Designing a nanobody against a Mop domain-containing protein

The target was a Mop domain-containing protein from Campylobacterota, possibly a single domain of it: MNRITAAITGIDTVENLNIVQFNVQGDSLTMMSLDLGDTVRIGTVVKLAVKATNIAIGKDIGGSLSYANQLPVIVENIEEGVLLSAVTLRHLDTALEAIITADTLKKMDLHIGEKVTALIKASEIYIQEIIYE

The starting nanobody, numbered sequentially along the chain like the target, was: EVQLVESGGGLVQPGGSLRLSCTASGMIFSIFQMGWYRQAPGNQRELAATILKGGKTLYADSVKGRFTISRDKNTVYLQMNSLKPEDTAVYYCHLVVRVSSNNYRAYWGQGTQVTVSS

Predicted structure:
Amino acid sequence: MNRITAAITGIDTVENLNIVQFNVQGDSLTMMSLDLGDTVRIGTVVKLAVKATNIAIGKDIGGSLSYANQLPVIVENIEEGVLLSAVTLRHLDTALEAIITADTLKKMDLHIGEKVTALIKASEIYIQEIIYE
Amino acid sequence: EVQLVESGGGLVQPGGSLRLSCTASGMIFSIFQMGWYRQAPGNQRELAATILKGGKTLYADSVKGRFTISRDKNTVYLQMNSLKPEDTAVYYCHLVVRVSSNNYRAYWGQGTQVTVSS
Repeated sequence: MNRITAAITGIDTVENLNIVQFNVQGDSLTMMSLDLGDTVRIGTVVKLAVKATNIAIGKDIGGSLSYANQLPVIVENIEEGVLLSAVTLRHLDTALEAIITADTLKKMDLHIGEKVTALIKASEIYIQEIIYE
Repeated sequence: EVQLVESGGGLVQPGGSLRLSCTASGMIFSIFQMGWYRQAPGNQRELAATILKGGKTLYADSVKGRFTISRDKNTVYLQMNSLKPEDTAVYYCHLVVRVSSNNYRAYWGQGTQVTVSS
């Protein structure tokens, strides 16, 4: 489970749907939530969670993607398994783990040190906890 | 231990100006967010202004255009112009810092009173 510290910069609500904007060290993230607690406000600092299997990796992307979250990252480490591979992606002070199939790793020809894009759907990020102190 | 030293509050007439400052000292690895919250009697503590890592600023709608937040290293300043009676509150310095690899911690100042009254 990946954890990202972020500050809330915007909240748009229609009925029970919330679209929440965050700042992560200068970059933006977006979360779609049907269940937003009463205590979150602009300026609130939170720990966001995202599963390693829900982080896609984009390399040499042309055009537009429907992923709301497109973080510039550097490939920091690659652990190759038989069926799955774990890729460590660095976004400034935060390391993220992405799990992709071993076959996909080979097809993408990923190397340590490459600049790539971490892709995360707004529906796959959630607030795990609020930093109160 | 991290400590916050605040200054600049006081009594001022409507339309006047004040400048708040807050200096963070101690073992500070990196600052994630530094700014000011305020609390009027009977109200919840609310954001006034803050600066995020990377330089983005956030302001409450009620202070936009009148307040300006700035930061120099570990000191944050809030320039408050065109003050209104509604700005009367205790202003708290708020600091969020990285204390280890994935651990962040929030600190609050003791608060400084700002009173806008004729």

All structures and outcomes described here came from computation, and none was measured in an experiment.

1. The model suggested that swapping the binder's phenylalanine 32 to tryptophan and glutamine 33 to alanine in CDR1, with leucine 58 to isoleucine in CDR2, left affinity lower than before. Neither this design nor the starting nanobody could be placed reliably on the target, so there were no contacts to explain the drop. The starting sequence remained the template, the best design so far and the basis for the next swaps.

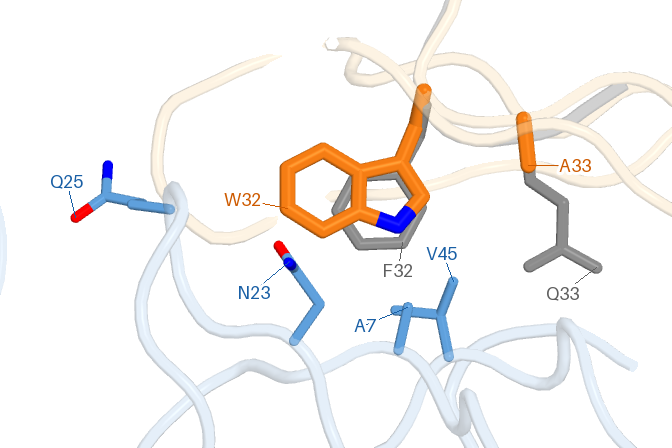
Phenylalanine 32 to tryptophan and glutamine 33 to alanine near target Ala7, Asn23, Gln25 and Val45, with the old binder laid onto the new pose (old side chains gray, new ones orange, target residues blue). The close-ups each come from a single predicted structure, whose polar contacts are dashed; the text goes by what most predictions agree on, which may be fewer bonds.

2. Carrying phenylalanine 32 to tryptophan and, in CDR2, glycine 54 to arginine, the binder underperformed the template in predicted binding. The swaps added a larger aromatic ring and a long, positively charged side chain, but the placement stayed uncertain and gave no clue to the cause.

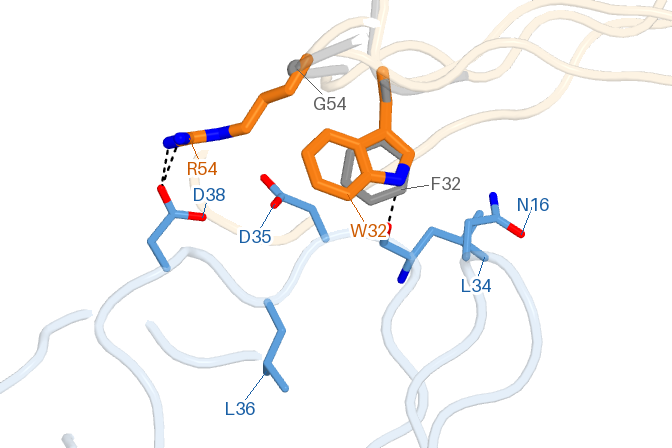
Phenylalanine 32 to tryptophan and glycine 54 to arginine, with the old binder laid onto the new pose and target Asn16, Leu34, Asp35, Leu36 and Asp38 drawn.

3. After phenylalanine 32 to tryptophan, glycine 54 to arginine and serine 100 to alanine, predicted binding deteriorated. Removing a hydroxyl from CDR3 did not rescue the previous pair of swaps, and again there was no trustworthy interface to inspect.

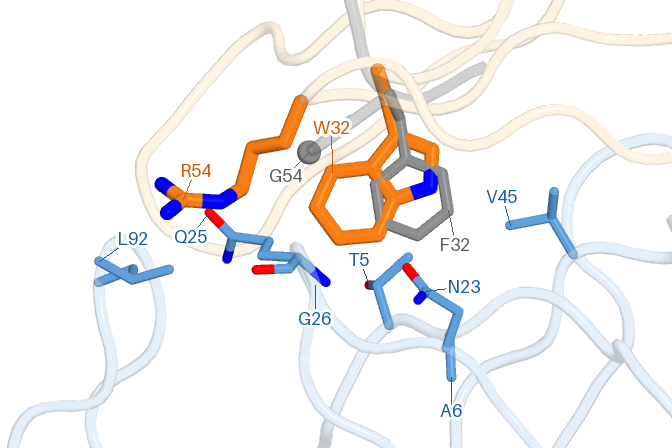
Phenylalanine 32 to tryptophan and glycine 54 to arginine, shown with target Thr5, Ala6, Asn23, Gln25, Gly26, Val45 and Leu92.

4. Against the template, the asparagine 102 to phenylalanine design lost on computed affinity. A small polar amide in CDR3 had become a hydrophobic ring, but with the binder's position still unresolved, the loss could not be tied to any contact.

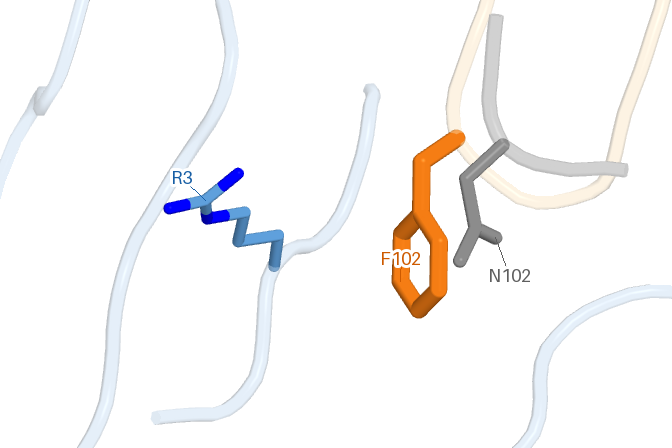
Asparagine 102 to phenylalanine, shown with target Arg3.

5. The model suggested that lysine 56 to tyrosine, in CDR2, lowered affinity. Trading a flexible positive charge for an aromatic ring was not enough to settle the binder on the target, and the starting sequence stayed the template.

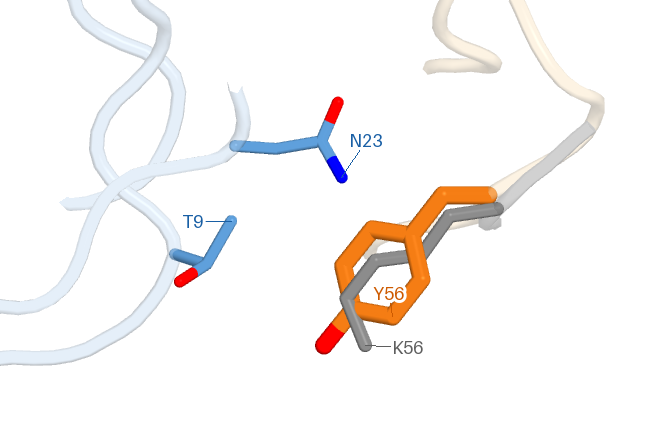
Lysine 56 to tyrosine, shown with target Thr9 and Asn23.

6. With phenylalanine 32 to tryptophan, leucine 52 to glutamine and lysine 56 to tyrosine, the binder outperformed the template in predicted binding. It now had a well-defined pose. Trp32 lay against the target's Thr5, Ala6, Gln25 and Val45, a patch of mostly small strand residues well suited to a broad, flat ring. In CDR2, Gln52 hydrogen-bonded to the backbone of target Gln25, which a leucine side chain cannot do, and Tyr56 rested on target Asn23 and Gly26.

It was tempting to credit the glutamine, since the other two swaps had already appeared in weaker designs. It was never tested alone, however, and the three may have depended on one another. All were carried forward in the new template.

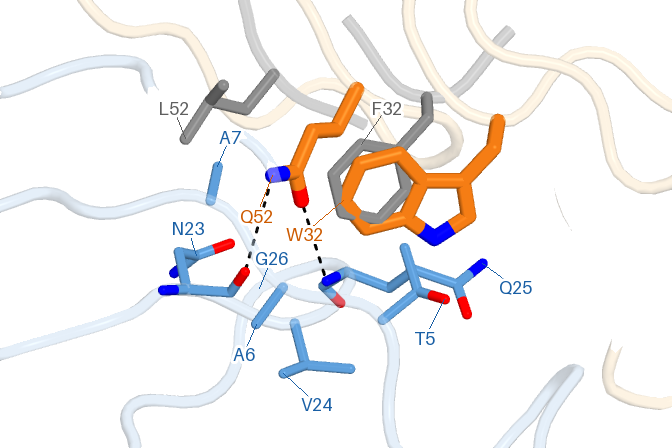
Phenylalanine 32 to tryptophan and leucine 52 to glutamine, shown with target Thr5, Ala6, Ala7, Asn23, Val24, Gln25 and Gly26.

7. After lysine 53 to proline, asparagine 102 to serine and tyrosine 104 to leucine, predicted binding deteriorated sharply. In the template, Lys53 of CDR2 had formed a salt bridge with target Asp93. In CDR3, Tyr104 had packed against target Thr5, while Asn102 only grazed target Thr94 and Ala95. The new design no longer had a dependable pose. Proline removed the charge and would have constrained the loop, and leucine gave up an aromatic face. Either could have done the damage, though the three swaps could not be separated.

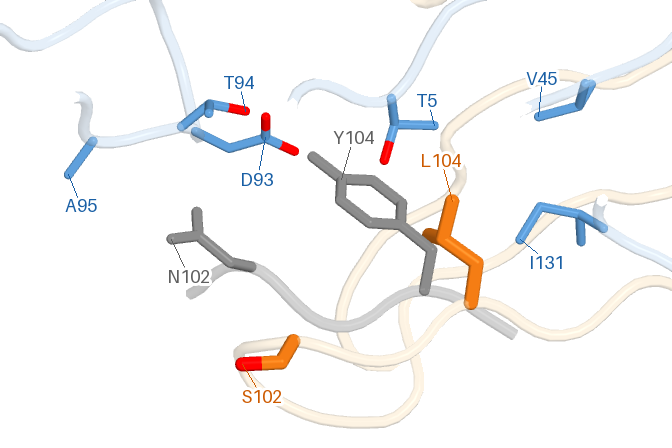
Tyrosine 104 to leucine and asparagine 102 to serine, shown with target Thr5, Val45, Asp93, Thr94, Ala95 and Ile131.

8. Against the template, the glycine 54 to arginine design won on computed affinity by a wide margin. The glycine had made no consistent contact. Arg54 packed against the target's loop residues Gln25 and Leu92, and its backbone hydrogen-bonded to Gln25. Its neighbors engaged too: the backbones of binder Trp32 and Lys53 gained hydrogen bonds to that same glutamine, and Gln52 now packed against it.

The long side chain seemed to fill unused space and seat CDR1 and CDR2 around target Gln25. The same swap had not rescued designs 2 and 3, so it probably needed the pose established in design 6. This design became the template.

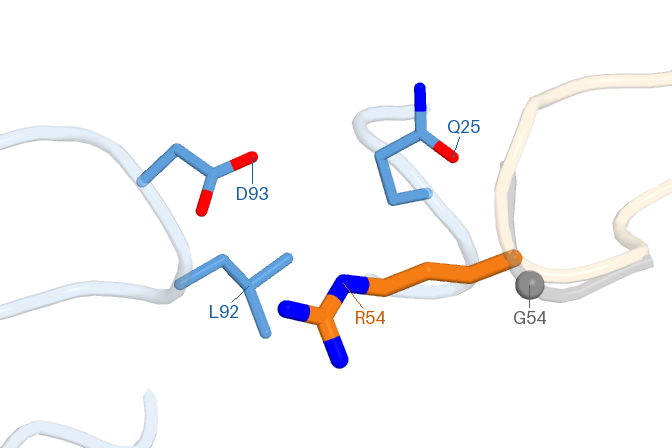
Glycine 54 to arginine, shown with target Gln25, Leu92 and Asp93.

9. The model suggested that leucine 58 to phenylalanine, together with tyrosine 107 to tryptophan, raised affinity. Leu58 had packed only on target Thr9, whereas the phenylalanine ring also reached Ile42, a natural hydrophobic partner. Position 107, in CDR3, merely brushed target Glu133 with either side chain.

Elsewhere, binder Trp32 picked up target Ala7 and Arg54 formed a salt bridge with target Asp93, while binder Tyr56 lost its packing on Thr9 and Arg98 its packing on Asp93. The contacts made Phe58 the likelier contributor, but neither swap was tested alone. Both went into the template.

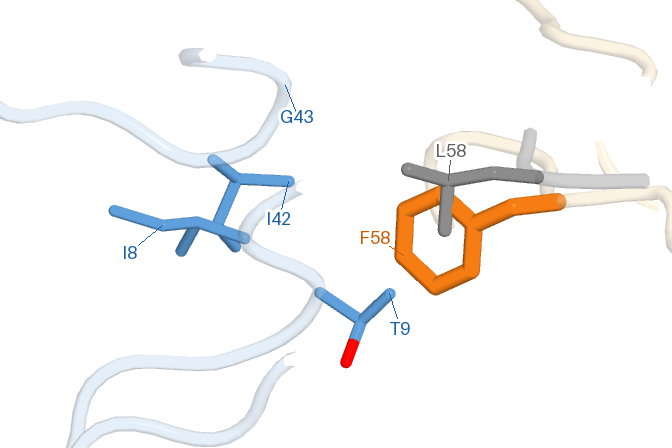
Leucine 58 to phenylalanine, shown with target Ile8, Thr9, Ile42 and Gly43.

10. Carrying tyrosine 56 to asparagine, the binder underperformed the template in predicted binding. The tyrosine had covered target Asn23, Gln25 and Gly26. Asparagine kept the last two and added a hydrogen bond to the Gly26 backbone, but no longer packed on Asn23. Binder Arg54 also lost its salt bridge to target Asp93, although Arg98 regained its packing there. In this pose, the new hydrogen bond apparently did not make up for the ring's coverage and the lost charge pair, so Tyr56 stayed.

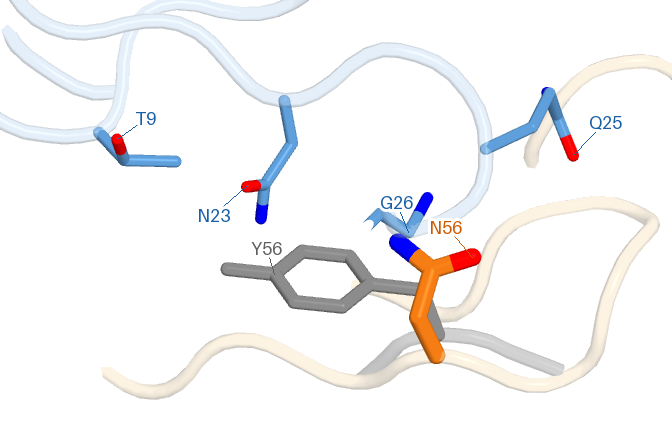
Tyrosine 56 to asparagine, shown with target Thr9, Asn23, Gln25 and Gly26.

11. After glutamine 33 to isoleucine, phenylalanine 58 to tryptophan and alanine 106 to valine, predicted binding deteriorated steeply. Phe58 had sat on target Thr9 and Ile42. Gln33 had only skimmed target Ala7 and Val45, and Ala106, in CDR3, was just within reach of target Ile131, Tyr132 and Glu133. With the swaps, the binder could no longer be placed with confidence. Tryptophan may have been too large for its site, or the two beta-branched residues may have disturbed their loops. The template was kept.

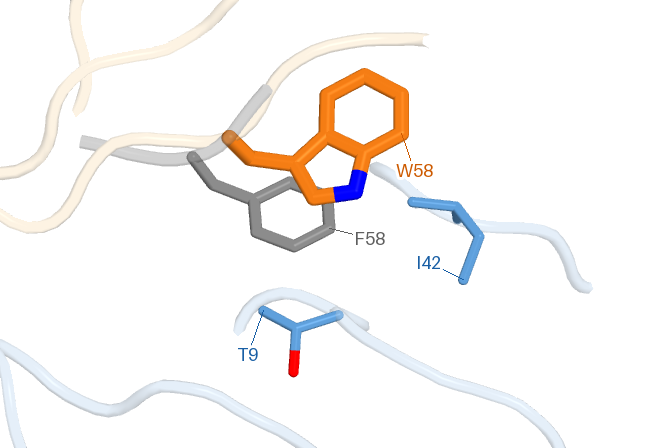
Phenylalanine 58 to tryptophan, shown with target Thr9 and Ile42.

12. Against the template, the design with tryptophan 32 to phenylalanine, arginine 54 to glycine and alanine 106 to serine lost heavily on computed affinity. Trp32 had spanned target Thr5, Ala6, Ala7 and Gln25, and Arg54 had engaged target Gln25, Leu92 and Asp93, whereas Ala106 was marginal. No reliable pose survived. Shrinking two central side chains at once was the probable cause, though a contribution from the serine could not be excluded.

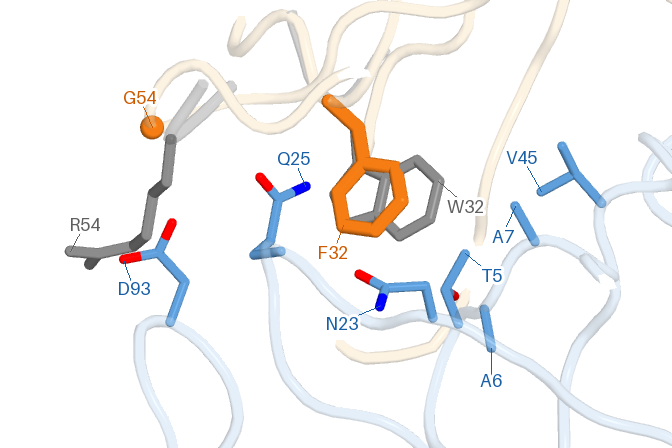
Tryptophan 32 to phenylalanine and arginine 54 to glycine, laid onto the earlier design's pose, with target Thr5, Ala6, Ala7, Asn23, Gln25, Val45 and Asp93 drawn.

13. The model suggested that arginine 54 to glycine alone left affinity far lower than before. Position 54 gave up its packing on target Gln25 and Leu92, its backbone hydrogen bond to Gln25 and its salt bridge with Asp93. The effect spread to binder Trp32, which lost target Ala7 and its own backbone bond to Gln25. Binder Gln52 stopped packing on Gln25, though it gained a hydrogen bond to target Asn23.

This largely mirrored design 8, and Arg54 was retained. Unlike design 12, this binder still had a defined pose, hinting that one or both of the other swaps there had also mattered.

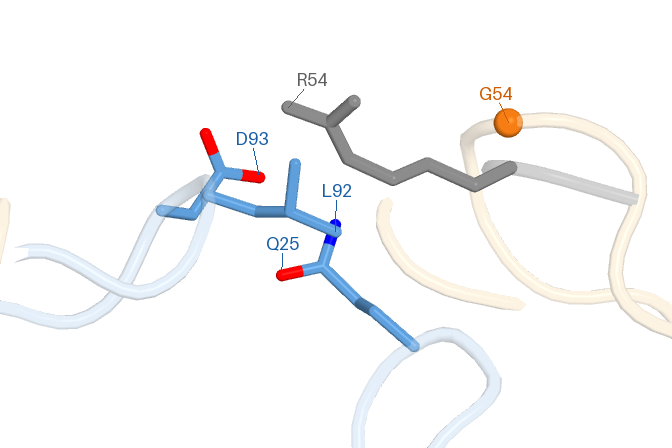
Arginine 54 to glycine, shown with target Gln25, Leu92 and Asp93.

14. With asparagine 102 to tryptophan and tyrosine 104 to tryptophan, the binder fell far short of the template in predicted binding. Position 102 kept its backbone hydrogen bond to target Lys47 and added packing on Arg3. Position 104 still lay on target Thr5 and Ile131 and now reached Lys47 as well. These added contacts did not explain the loss. Two bulky rings so close together may have strained CDR3, but that was conjecture, and neither was kept.

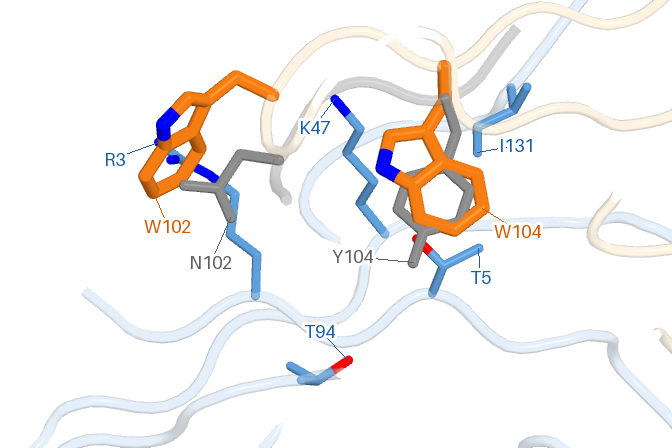
Tyrosine 104 to tryptophan and asparagine 102 to tryptophan, shown with target Arg3, Thr5, Lys47, Thr94 and Ile131.

15. After arginine 54 to tyrosine and alanine 106 to tyrosine, predicted binding deteriorated greatly. Tyr54 still packed on target Gln25 and Leu92, and it both touched and hydrogen-bonded to Asp93, but the salt bridge and the backbone bond to Gln25 were gone. Tyr106 pressed against target Ile131 and Tyr132, which the alanine had hardly reached. Binder Lys53 and Arg98 gained packing on Asp93, while Trp32 lost target Ala7. Bulk and a neutral hydrogen bond seemed a poor substitute for arginine, although the swap at 106 may have shared the blame.

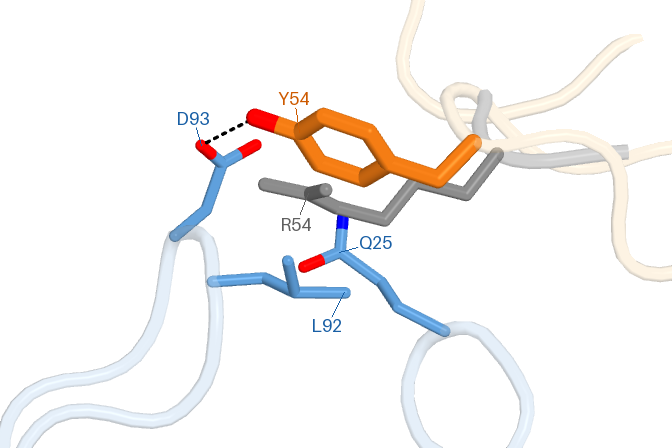
Arginine 54 to tyrosine, shown with target Gln25, Leu92 and Asp93.

The best overall was design 9, with a confidently modelled interface and predicted binding far better than the starting nanobody's. It carried phenylalanine 32 to tryptophan, leucine 52 to glutamine, glycine 54 to arginine, lysine 56 to tyrosine, leucine 58 to phenylalanine and tyrosine 107 to tryptophan.

Its sequence was: EVQLVESGGGLVQPGGSLRLSCTASGMIFSIWQMGWYRQAPGNQRELAATIQKRGYTFYADSVKGRFTISRDKNTVYLQMNSLKPEDTAVYYCHLVVRVSSNNYRAWWGQGTQVTVSS

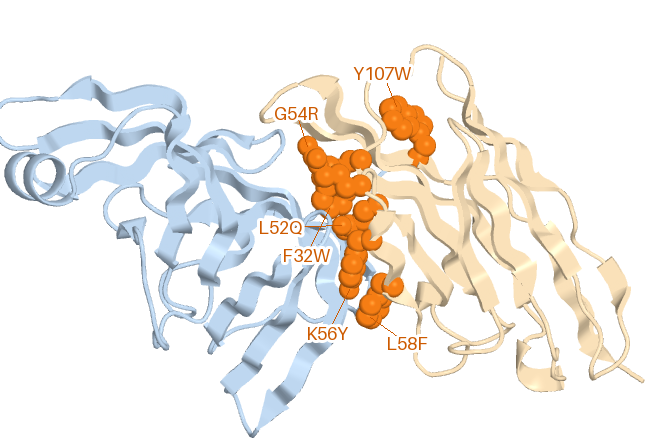
The whole final complex, with the target pale blue, the binder pale orange and the side chains that differ from the start shown as orange spheres.

For this target, the predictions favored a binder that gathered CDR1 and CDR2 around target Gln25 and offered positive charge to Asp93. Arginine at binder position 54 had the firmest support, combining reach to target Leu92 with a salt bridge to Asp93, which binder Lys53 also paired with. Position 52 suited an amide able to bond to the target backbone at Asn23 and Gln25. Aromatic rings supplied much of the packing: Trp32 over target Thr5 to Ala7, Tyr56 over Asn23, Gln25 and Gly26, Phe58 on Thr9 and Ile42, and Tyr104 on Thr5 and Ile131.

Unchanged residues completed the interface. In CDR3, Val96 packed on target Val45, Arg98 bonded to the Asp93 backbone and the backbone of Asn102 bonded to Lys47. From the framework, Tyr37, Gln44 and Leu47 met the target's Arg41 to Gly43 stretch, and Trp108 lay against Glu133.

The predictions argued most directly against shrinking binder positions 54 or 56 once the pose was established. Proline at 53, tryptophan at 58, tyrosine at 54 and extra bulk at 102, 104 or 106 also deserved caution, although within that pose each was tested only alongside other swaps. Extra contacts at the CDR3 edge did not bring better predicted binding, and the favored designs kept the network around target Gln25 and Asp93 intact.